# Changing a nanobody against dynein light chain Tctex-type 1

The target is dynein light chain Tctex-type 1: MTGMEEYHNGNEGSFNSEEADNIVKECIENVVGGDDYSQSQVNKWTASIVERCLTQLVKQGKPYKYIVTCAVMQKTGAGLHTANSCYWDTAMDGSCTVRWENRTMYCVVSVFAVAIA

The starting nanobody, numbered sequentially: ELQLVESGGGLVQAGGSLTVSCAASGFTSKILEMGWSRQAPGKERELVAAIYEDGDTNYADTVKGRFTISRDNAKNTLYLQMNSLKPEDTAMYYCAAIAIRRGGPIASTEFYWGQGTQVTVSG

In silico complex, binder last:
Amino acid sequence: MTGMEEYHNGNEGSFNSEEADNIVKECIENVVGGDDYSQSQVNKWTASIVERCLTQLVKQGKPYKYIVTCAVMQKTGAGLHTANSCYWDTAMDGSCTVRWENRTMYCVVSVFAVAIA
Amino acid sequence: ELQLVESGGGLVQAGGSLTVSCAASGFTSKILEMGWSRQAPGKERELVAAIYEDGDTNYADTVKGRFTISRDNAKNTLYLQMNSLKPEDTAMYYCAAIAIRRGGPIASTEFYWGQGTQVTVSG
């Protein structure tokens, strides 16, 4: 027994992908804003986005461990396709993927929430 | 790896005050949240107070107005100031932290617990 579930007052229901989606969108906008793709900035952006996402997700007080990935790709005319596959508890665990873009780049963020019960 | 060590527990009379501390050491990543939980004899562990990276706080209803959580980032130390103590506040008080763990393009959360410090409030 880990004790982590008592810290967050146990199970508060299933993962809400809509809430997570909104958190992620706001995090992306706060870090990238209206900037164009910049090779010199992209490492900083990806690190900041994942950090801000985790910061906001833990404030929800839900009994999850979170994993967040972030990819930024310059628009060059090629398509970007992503997929995730998880071996977990489909009733308790959840995920969301946000595909964001502006004129010059794509940003794809995936959140995985693993229930700690 | 992060280690959390509580101190400052002890015996105090009802109506008194006490501060417990939690020193964090061995840390190489950002802490997103720190907090205090407590476990009274025969009861489940419960959250008492939490402080987030941005300084926002959250308190259990049973301690609002009496307890104050704070942290000193320079010393990497978390505090819980407990005022107007009641016998029902008697418990083992545990420090907890949620920190970032990075692995290349992936970041995740990790949970850490201390060993606890006993607070006993006598009538």

All structures and outcomes here are computed predictions, untested by experiment.

## Lysine 30 to arginine, isoleucine 98 to leucine, phenylalanine 111 to tyrosine

Problem: Binder Lys30 pairs with target Glu51, Ile98 grazes the target, and Phe111 rests against target Met4, His8 and Ile116. What would you expect from these changes?

Solution: Expect weaker binding. No reliable pose emerges, so contacts cannot identify the cause, and the starting design remains the reference.

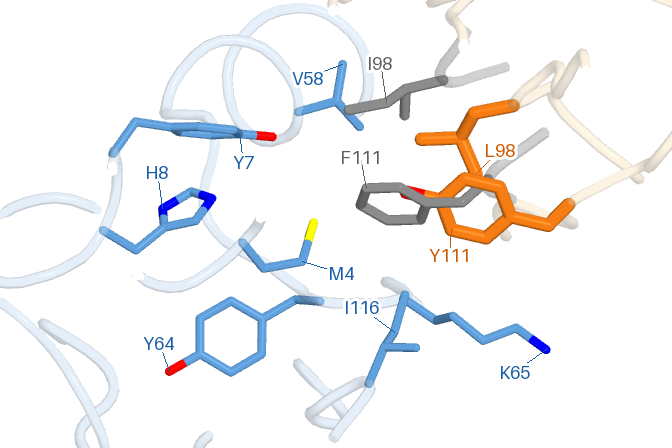
Positions 98 and 111 change near target Met4 and Val58 (old side chains gray, new orange, target blue). Throughout, dashed lines are the polar contacts of just the one model drawn; the description keeps to bonds found in a majority of the models.

## Proline 105 to glycine, phenylalanine 111 to tyrosine

Problem: Binder Pro105 brushes target Val68 and Thr69, while Phe111 meets target Met4, His8 and Ile116. Is binding lost?

Solution: No, predicted binding improves, and this candidate becomes the reference. Gly105 makes no lasting contact. Tyr111 leaves target His8 but hydrogen-bonds to the target's Tyr64 backbone. The added hydroxyl, a more flexible loop, or both may help.

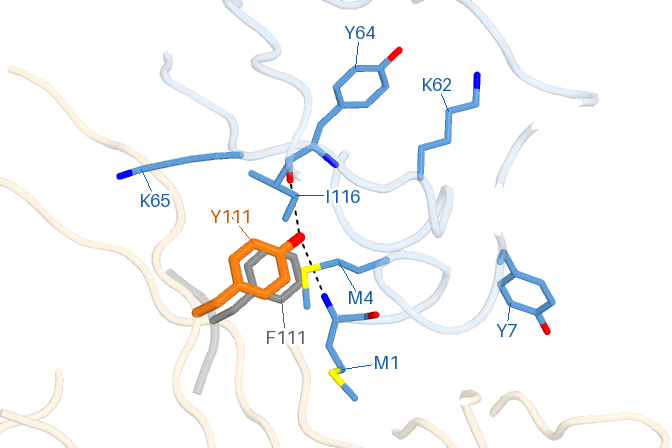
Phenylalanine 111 becomes tyrosine near target Met4, Tyr64 and Ile116.

## Lysine 30 to tyrosine, glutamate 33 to leucine, tyrosine 111 to phenylalanine

Problem: Binder Lys30 pairs with target Glu51, Glu33 grazes target Val58, and Tyr111 bonds to target Tyr64. What is the expected affinity change?

Solution: A large decrease. Leu33 reaches target Tyr7, but the salt bridge and hydrogen bond both disappear, probably outweighing the new packing.

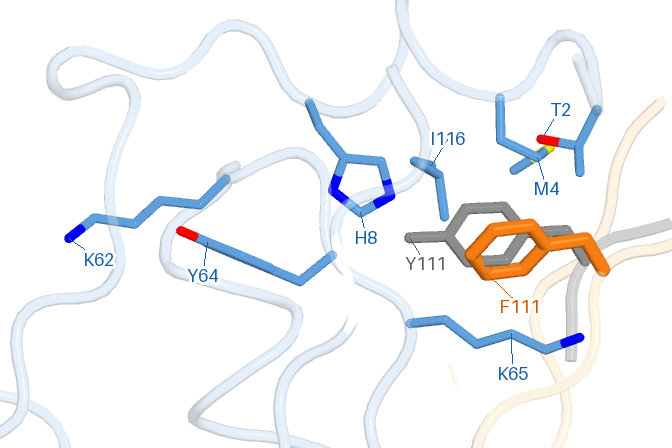
Tyrosine 111 becomes phenylalanine near target Tyr64 and Lys65.

## Glutamate 33 to aspartate, alanine 50 to glycine

Problem: Binder Glu33 skims target Val58, and Ala50 has no stable contact. How does this candidate compare with the reference?

Solution: Its predicted affinity falls short. Asp33 meets target Thr2, which Gly50 just reaches. Binder Asp54 and Asp56 lose their salt bridges to target Lys59, a plausible cause.

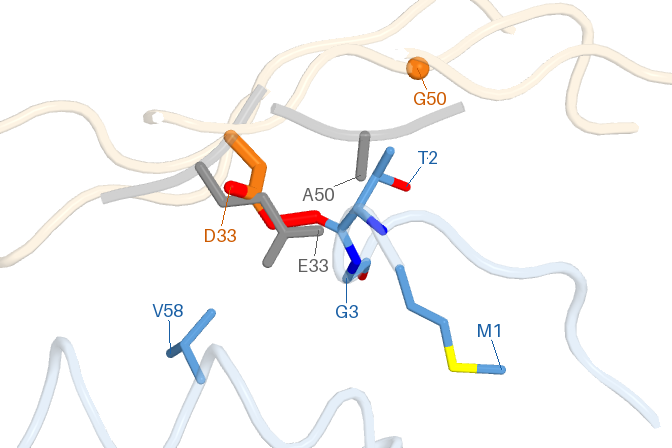
Positions 33 and 50 become aspartate and glycine near target Thr2.

## Isoleucine 100 to leucine, alanine 107 to valine, tyrosine 111 to glutamate

Problem: Binder Ile100 touches target Glu51 and Leu54, Ala107 meets target Val50 and Val68, and Tyr111 covers target Met4 and Ile116. Imagine all three changed: how would affinity compare?

Solution: Predicted affinity is much lower, with no dependable pose. Putting a charge against nonpolar side chains may hurt, though that change is not isolated.

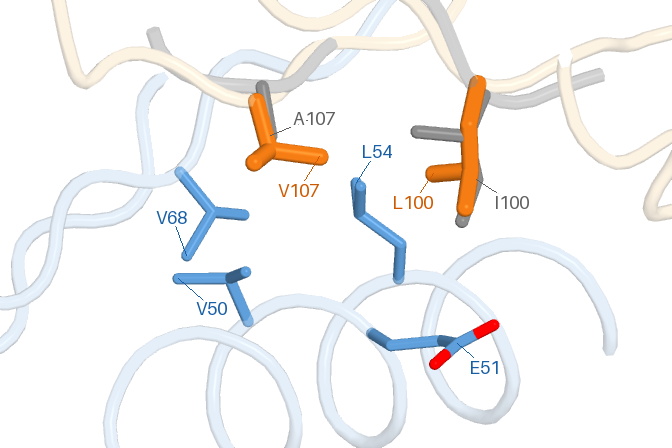
Positions 100 and 107 become leucine and valine near target Val50 and Leu54.

## Isoleucine 98 to glutamate

Problem: Binder Ile98 only brushes target Val58. What would you expect from glutamate?

Solution: Expect much weaker binding. The binder cannot be placed reliably. Despite its light contact, this position probably lies in surroundings too nonpolar for a carboxylate.

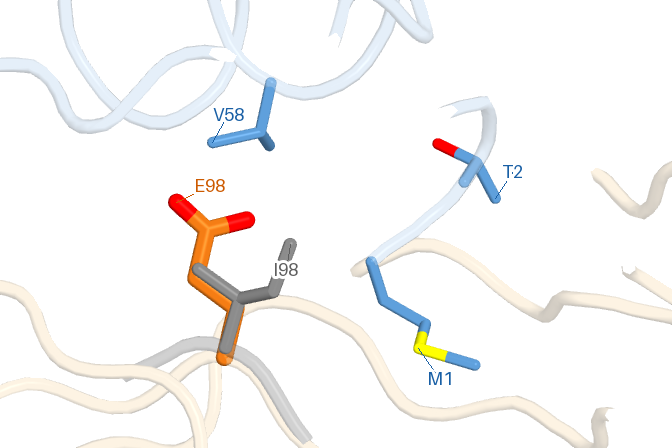
Isoleucine 98 to glutamate is overlaid on the reference pose near target Val58.

## Glutamate 33 to aspartate, isoleucine 106 to valine, serine 108 to aspartate

Problem: Binder Glu33 grazes target Val58, Ile106 skims target Ile67 and Val68, and Ser108 rests on target Ile67. Is binding lost?

Solution: Yes, predicted binding declines sharply, leaving the pose uncertain. Aspartate may suit nonpolar Ile67 poorly, but any of the changes could contribute.

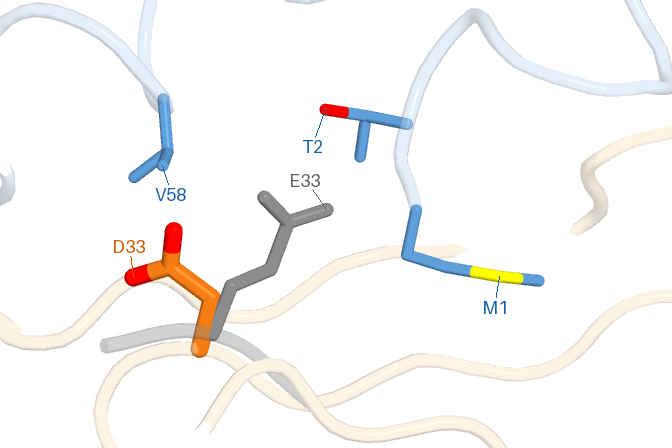
Glutamate 33 to aspartate is overlaid on the reference pose near target Thr2 and Val58.

## Glutamate 33 to lysine

Problem: Binder Glu33 makes only glancing contact with target Val58. What affinity change is expected from reversing its charge?

Solution: An increase, making this the reference. The pose shifts, and Lys33 forms a salt bridge with target Glu6, bonds to the target's Met4 backbone, and lies against Met4 and Val58. Binder Ser37 also bonds to the target's Gly3 backbone. Lysine probably suits this mixed surface by combining a greasy stem with a positive tip.

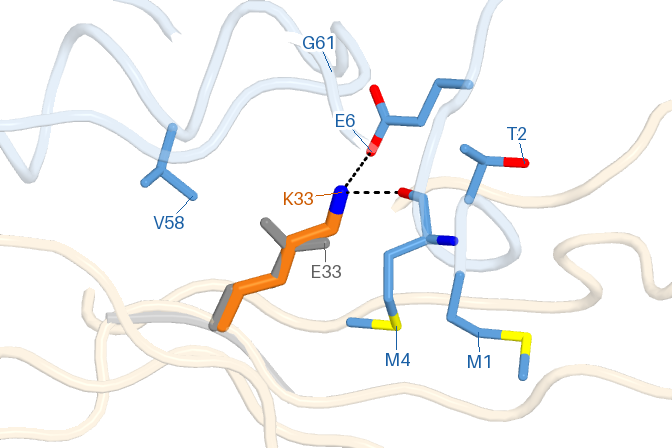
Glutamate 33 becomes lysine near target Met4, Glu6 and Val58.

## Arginine 102 to glycine, isoleucine 106 to threonine, serine 108 to tyrosine

Problem: Binder Arg102 pairs with target Glu51, Ile106 skims target Ile67 and Val68, and Ser108 touches target Ile67. How does this candidate measure up?

Solution: It outperforms the reference in predicted affinity and replaces it. The salt bridge goes, but Thr106 meets target Thr69, Tyr108 lies on target Ile67, and Gly105 gains a backbone hydrogen bond with target Cys70. Threonine and tyrosine both favor strands, so the changes together may improve pairing with the target's strand.

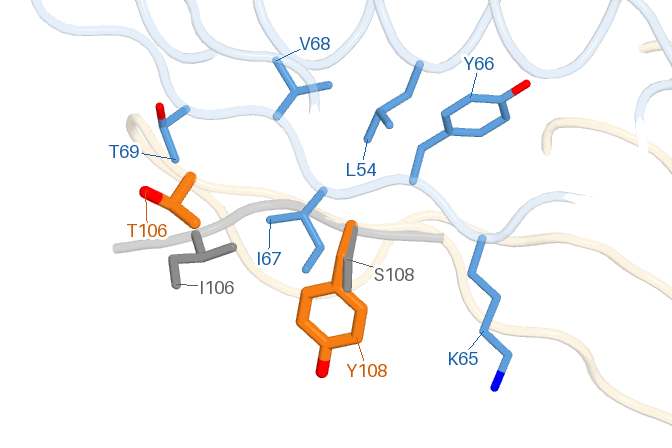
Positions 106 and 108 become threonine and tyrosine near target Ile67 and Thr69.

## Leucine 32 to serine

Problem: Binder Leu32 nestles against Leu54, Thr55 and Val58 on the target's helix. With serine there, how would affinity compare?

Solution: Predicted affinity is lower. Ser32 hardly reaches Thr55 and Val58, and is probably too small and polar to cover this patch.

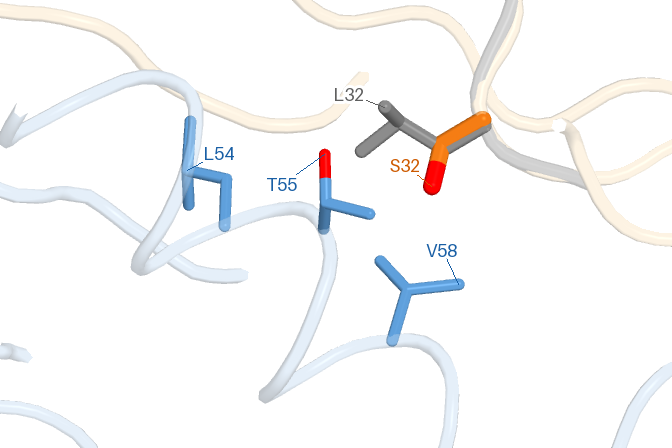
Leucine 32 becomes serine near target Leu54, Thr55 and Val58.

## Isoleucine 98 to leucine, glycine 105 to methionine, tyrosine 108 to arginine

Problem: Binder Ile98 now contacts target Met4 and Val58, Gly105 bonds to target Cys70, and Tyr108 covers target Ile67. What would you expect?

Solution: Expect far weaker binding. No trustworthy pose emerges. A side chain at 105 might disrupt strand pairing, though the other changes could also be responsible.

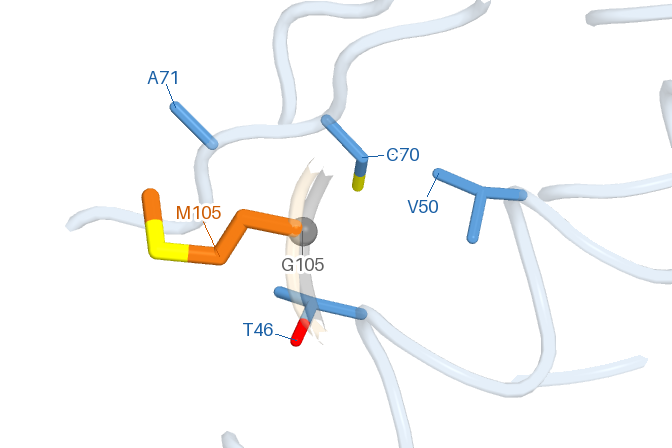
Glycine 105 becomes methionine near target Thr46, Val50 and Cys70.

## Tyrosine 52 to tryptophan

Problem: Binder Tyr52 hydrogen-bonds to target Glu6 and leans on target Val58 and Lys59. Is binding lost?

Solution: Yes, predicted binding drops steeply. Trp52 keeps the packing without the hydrogen bond, while binder Lys33 loses target Glu6 and Val58, and binder Leu32 loses target Leu54. The larger ring probably displaces its neighbors.

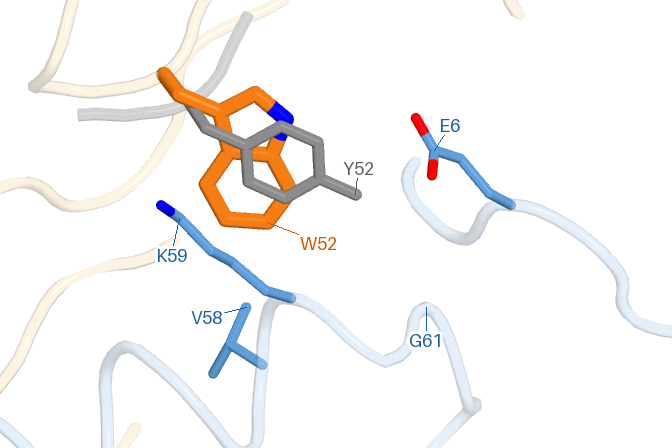
Tyrosine 52 becomes tryptophan near target Glu6, Val58 and Lys59.

## Aspartate 54 to leucine

Problem: Binder Asp54 forms a salt bridge with target Lys59. What is the expected affinity change?

Solution: A decrease. The leucine finds no steady partner, and binder Glu53 now sits near target Glu51. Lost attraction and added repulsion are likely causes.

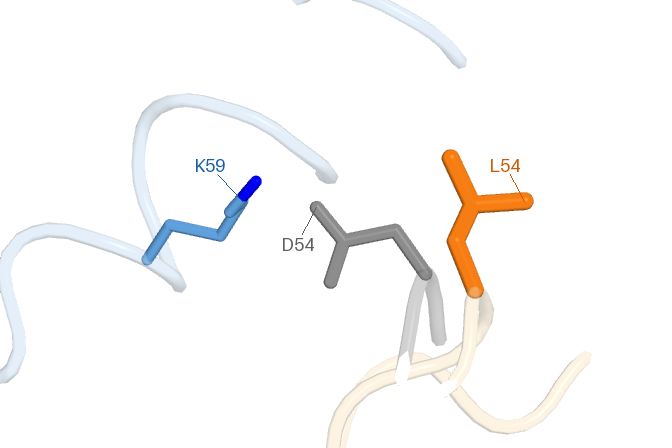
Aspartate 54 becomes leucine near target Lys59.

## Tyrosine 52 to phenylalanine

Problem: Binder Tyr52 bonds to target Glu6 and touches target Val58 and Lys59. How does a candidate without its hydroxyl compare?

Solution: Its predicted affinity closely matches the reference, which stays. Phe52 retains only the Lys59 contact, suggesting that the hydrogen bond matters less than ring size.

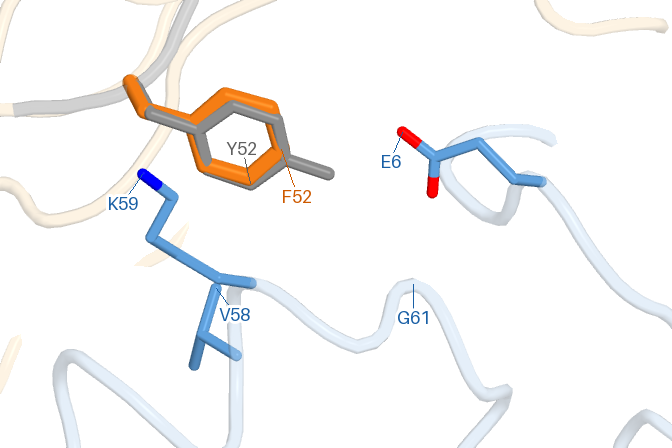
Tyrosine 52 becomes phenylalanine near target Glu6 and Lys59.

## Isoleucine 98 to leucine, threonine 106 to valine

Problem: Binder Ile98 contacts target Met4 and Val58, and Thr106 meets target Thr69. Imagine both changed: how would affinity compare?

Solution: Modelled affinity is lower. Val106 keeps Thr69, but Leu98 loses Met4, and binder Lys33, Tyr52 and Asn58 lose their bonds to target Glu6. Altered branching at 98 may unsettle the target's N-terminal segment, although neither change is tested alone.

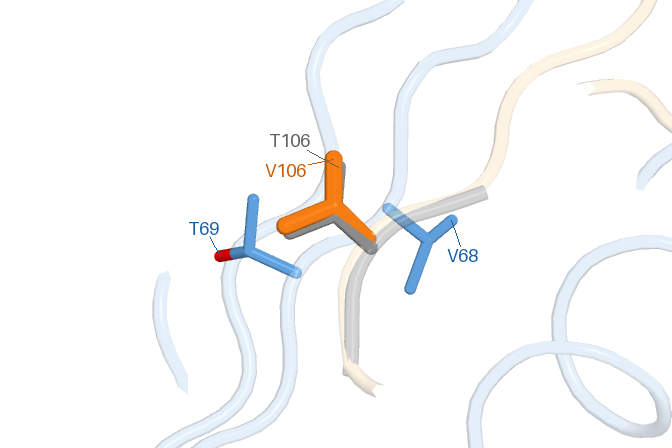
Threonine 106 becomes valine near target Val68 and Thr69.

## Tyrosine 52 to valine, alanine 107 to lysine, threonine 109 to isoleucine

Problem: Binder Tyr52 contacts target Glu6, Val58 and Lys59, while Ala107 and Thr109 bond to the target's backbone at Val68 and Tyr66. What would you expect?

Solution: Expect weaker binding. Lys107 gains a salt bridge with target Glu51 and Ile109 packs more widely, but Val52 keeps only Lys59. Losing the ring, or the threonine hydroxyl's bond to Tyr66, may outweigh those gains, and lysine may crowd the site.

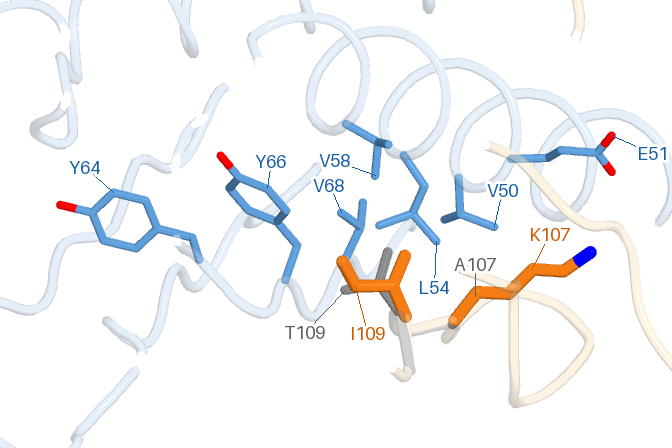
Positions 107 and 109 become lysine and isoleucine near target Glu51 and Tyr66.

## Alanine 107 to leucine

Problem: Binder Ala107 shares a backbone hydrogen bond with target Val68. Is binding lost with leucine?

Solution: Yes, predicted binding declines. Leu107 keeps that bond and adds packing against target Val50, Glu51 and Leu54, so contacts do not explain the decline. Crowding is one possibility.

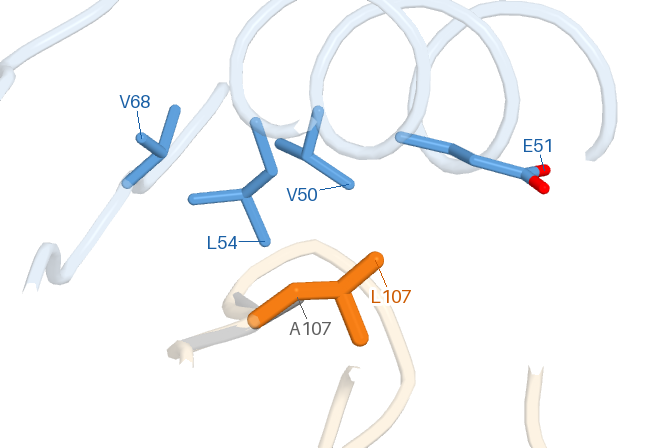
Alanine 107 becomes leucine near target Val50, Glu51 and Leu54.

## What this target wants

The best design, predicted to bind far better than the start: ELQLVESGGGLVQAGGSLTVSCAASGFTSKILKMGWSRQAPGKERELVAAIYEDGDTNYADTVKGRFTISRDNAKNTLYLQMNSLKPEDTAMYYCAAIAIRGGGGTAYTEYYWGQGTQVTVSG

It carries glutamate 33 to lysine, arginine 102 to glycine, proline 105 to glycine, isoleucine 106 to threonine, serine 108 to tyrosine and phenylalanine 111 to tyrosine.

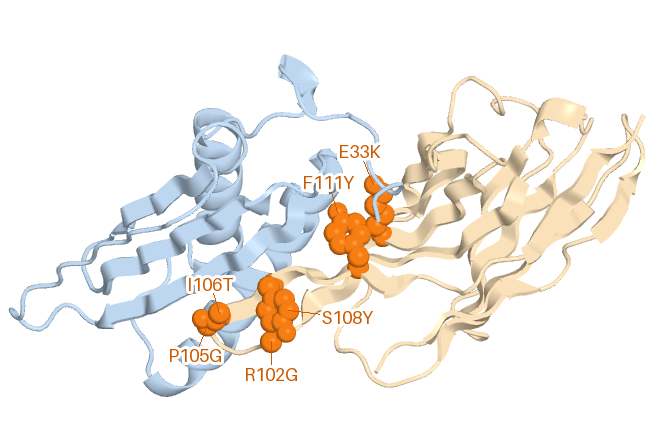
The final complex shows the target in pale blue, the binder in pale orange and changed side chains as orange spheres.

The predictions favor a CDR3 loop that pairs with the target's strand from Tyr66 to Cys70 through the backbones of binder Gly105, Ala107 and Thr109. Binder Tyr108 covers target Ile67, and Tyr111 adds a hydrogen bond to target Tyr64.

Along the target's helix, they favor nonpolar binder side chains at 32, 98 and 100, flanked by complementary charges: Lys30 for target Glu51, and Asp54 and Asp56 for target Lys59. Binder Lys33 engages target Met4 and Glu6, and either tyrosine or phenylalanine serves at 52.

The binder changes they disfavor on their own are serine at 32, tryptophan at 52, glutamate at 98, and leucine at 54 or 107. Added contacts alone do not guarantee better predicted binding.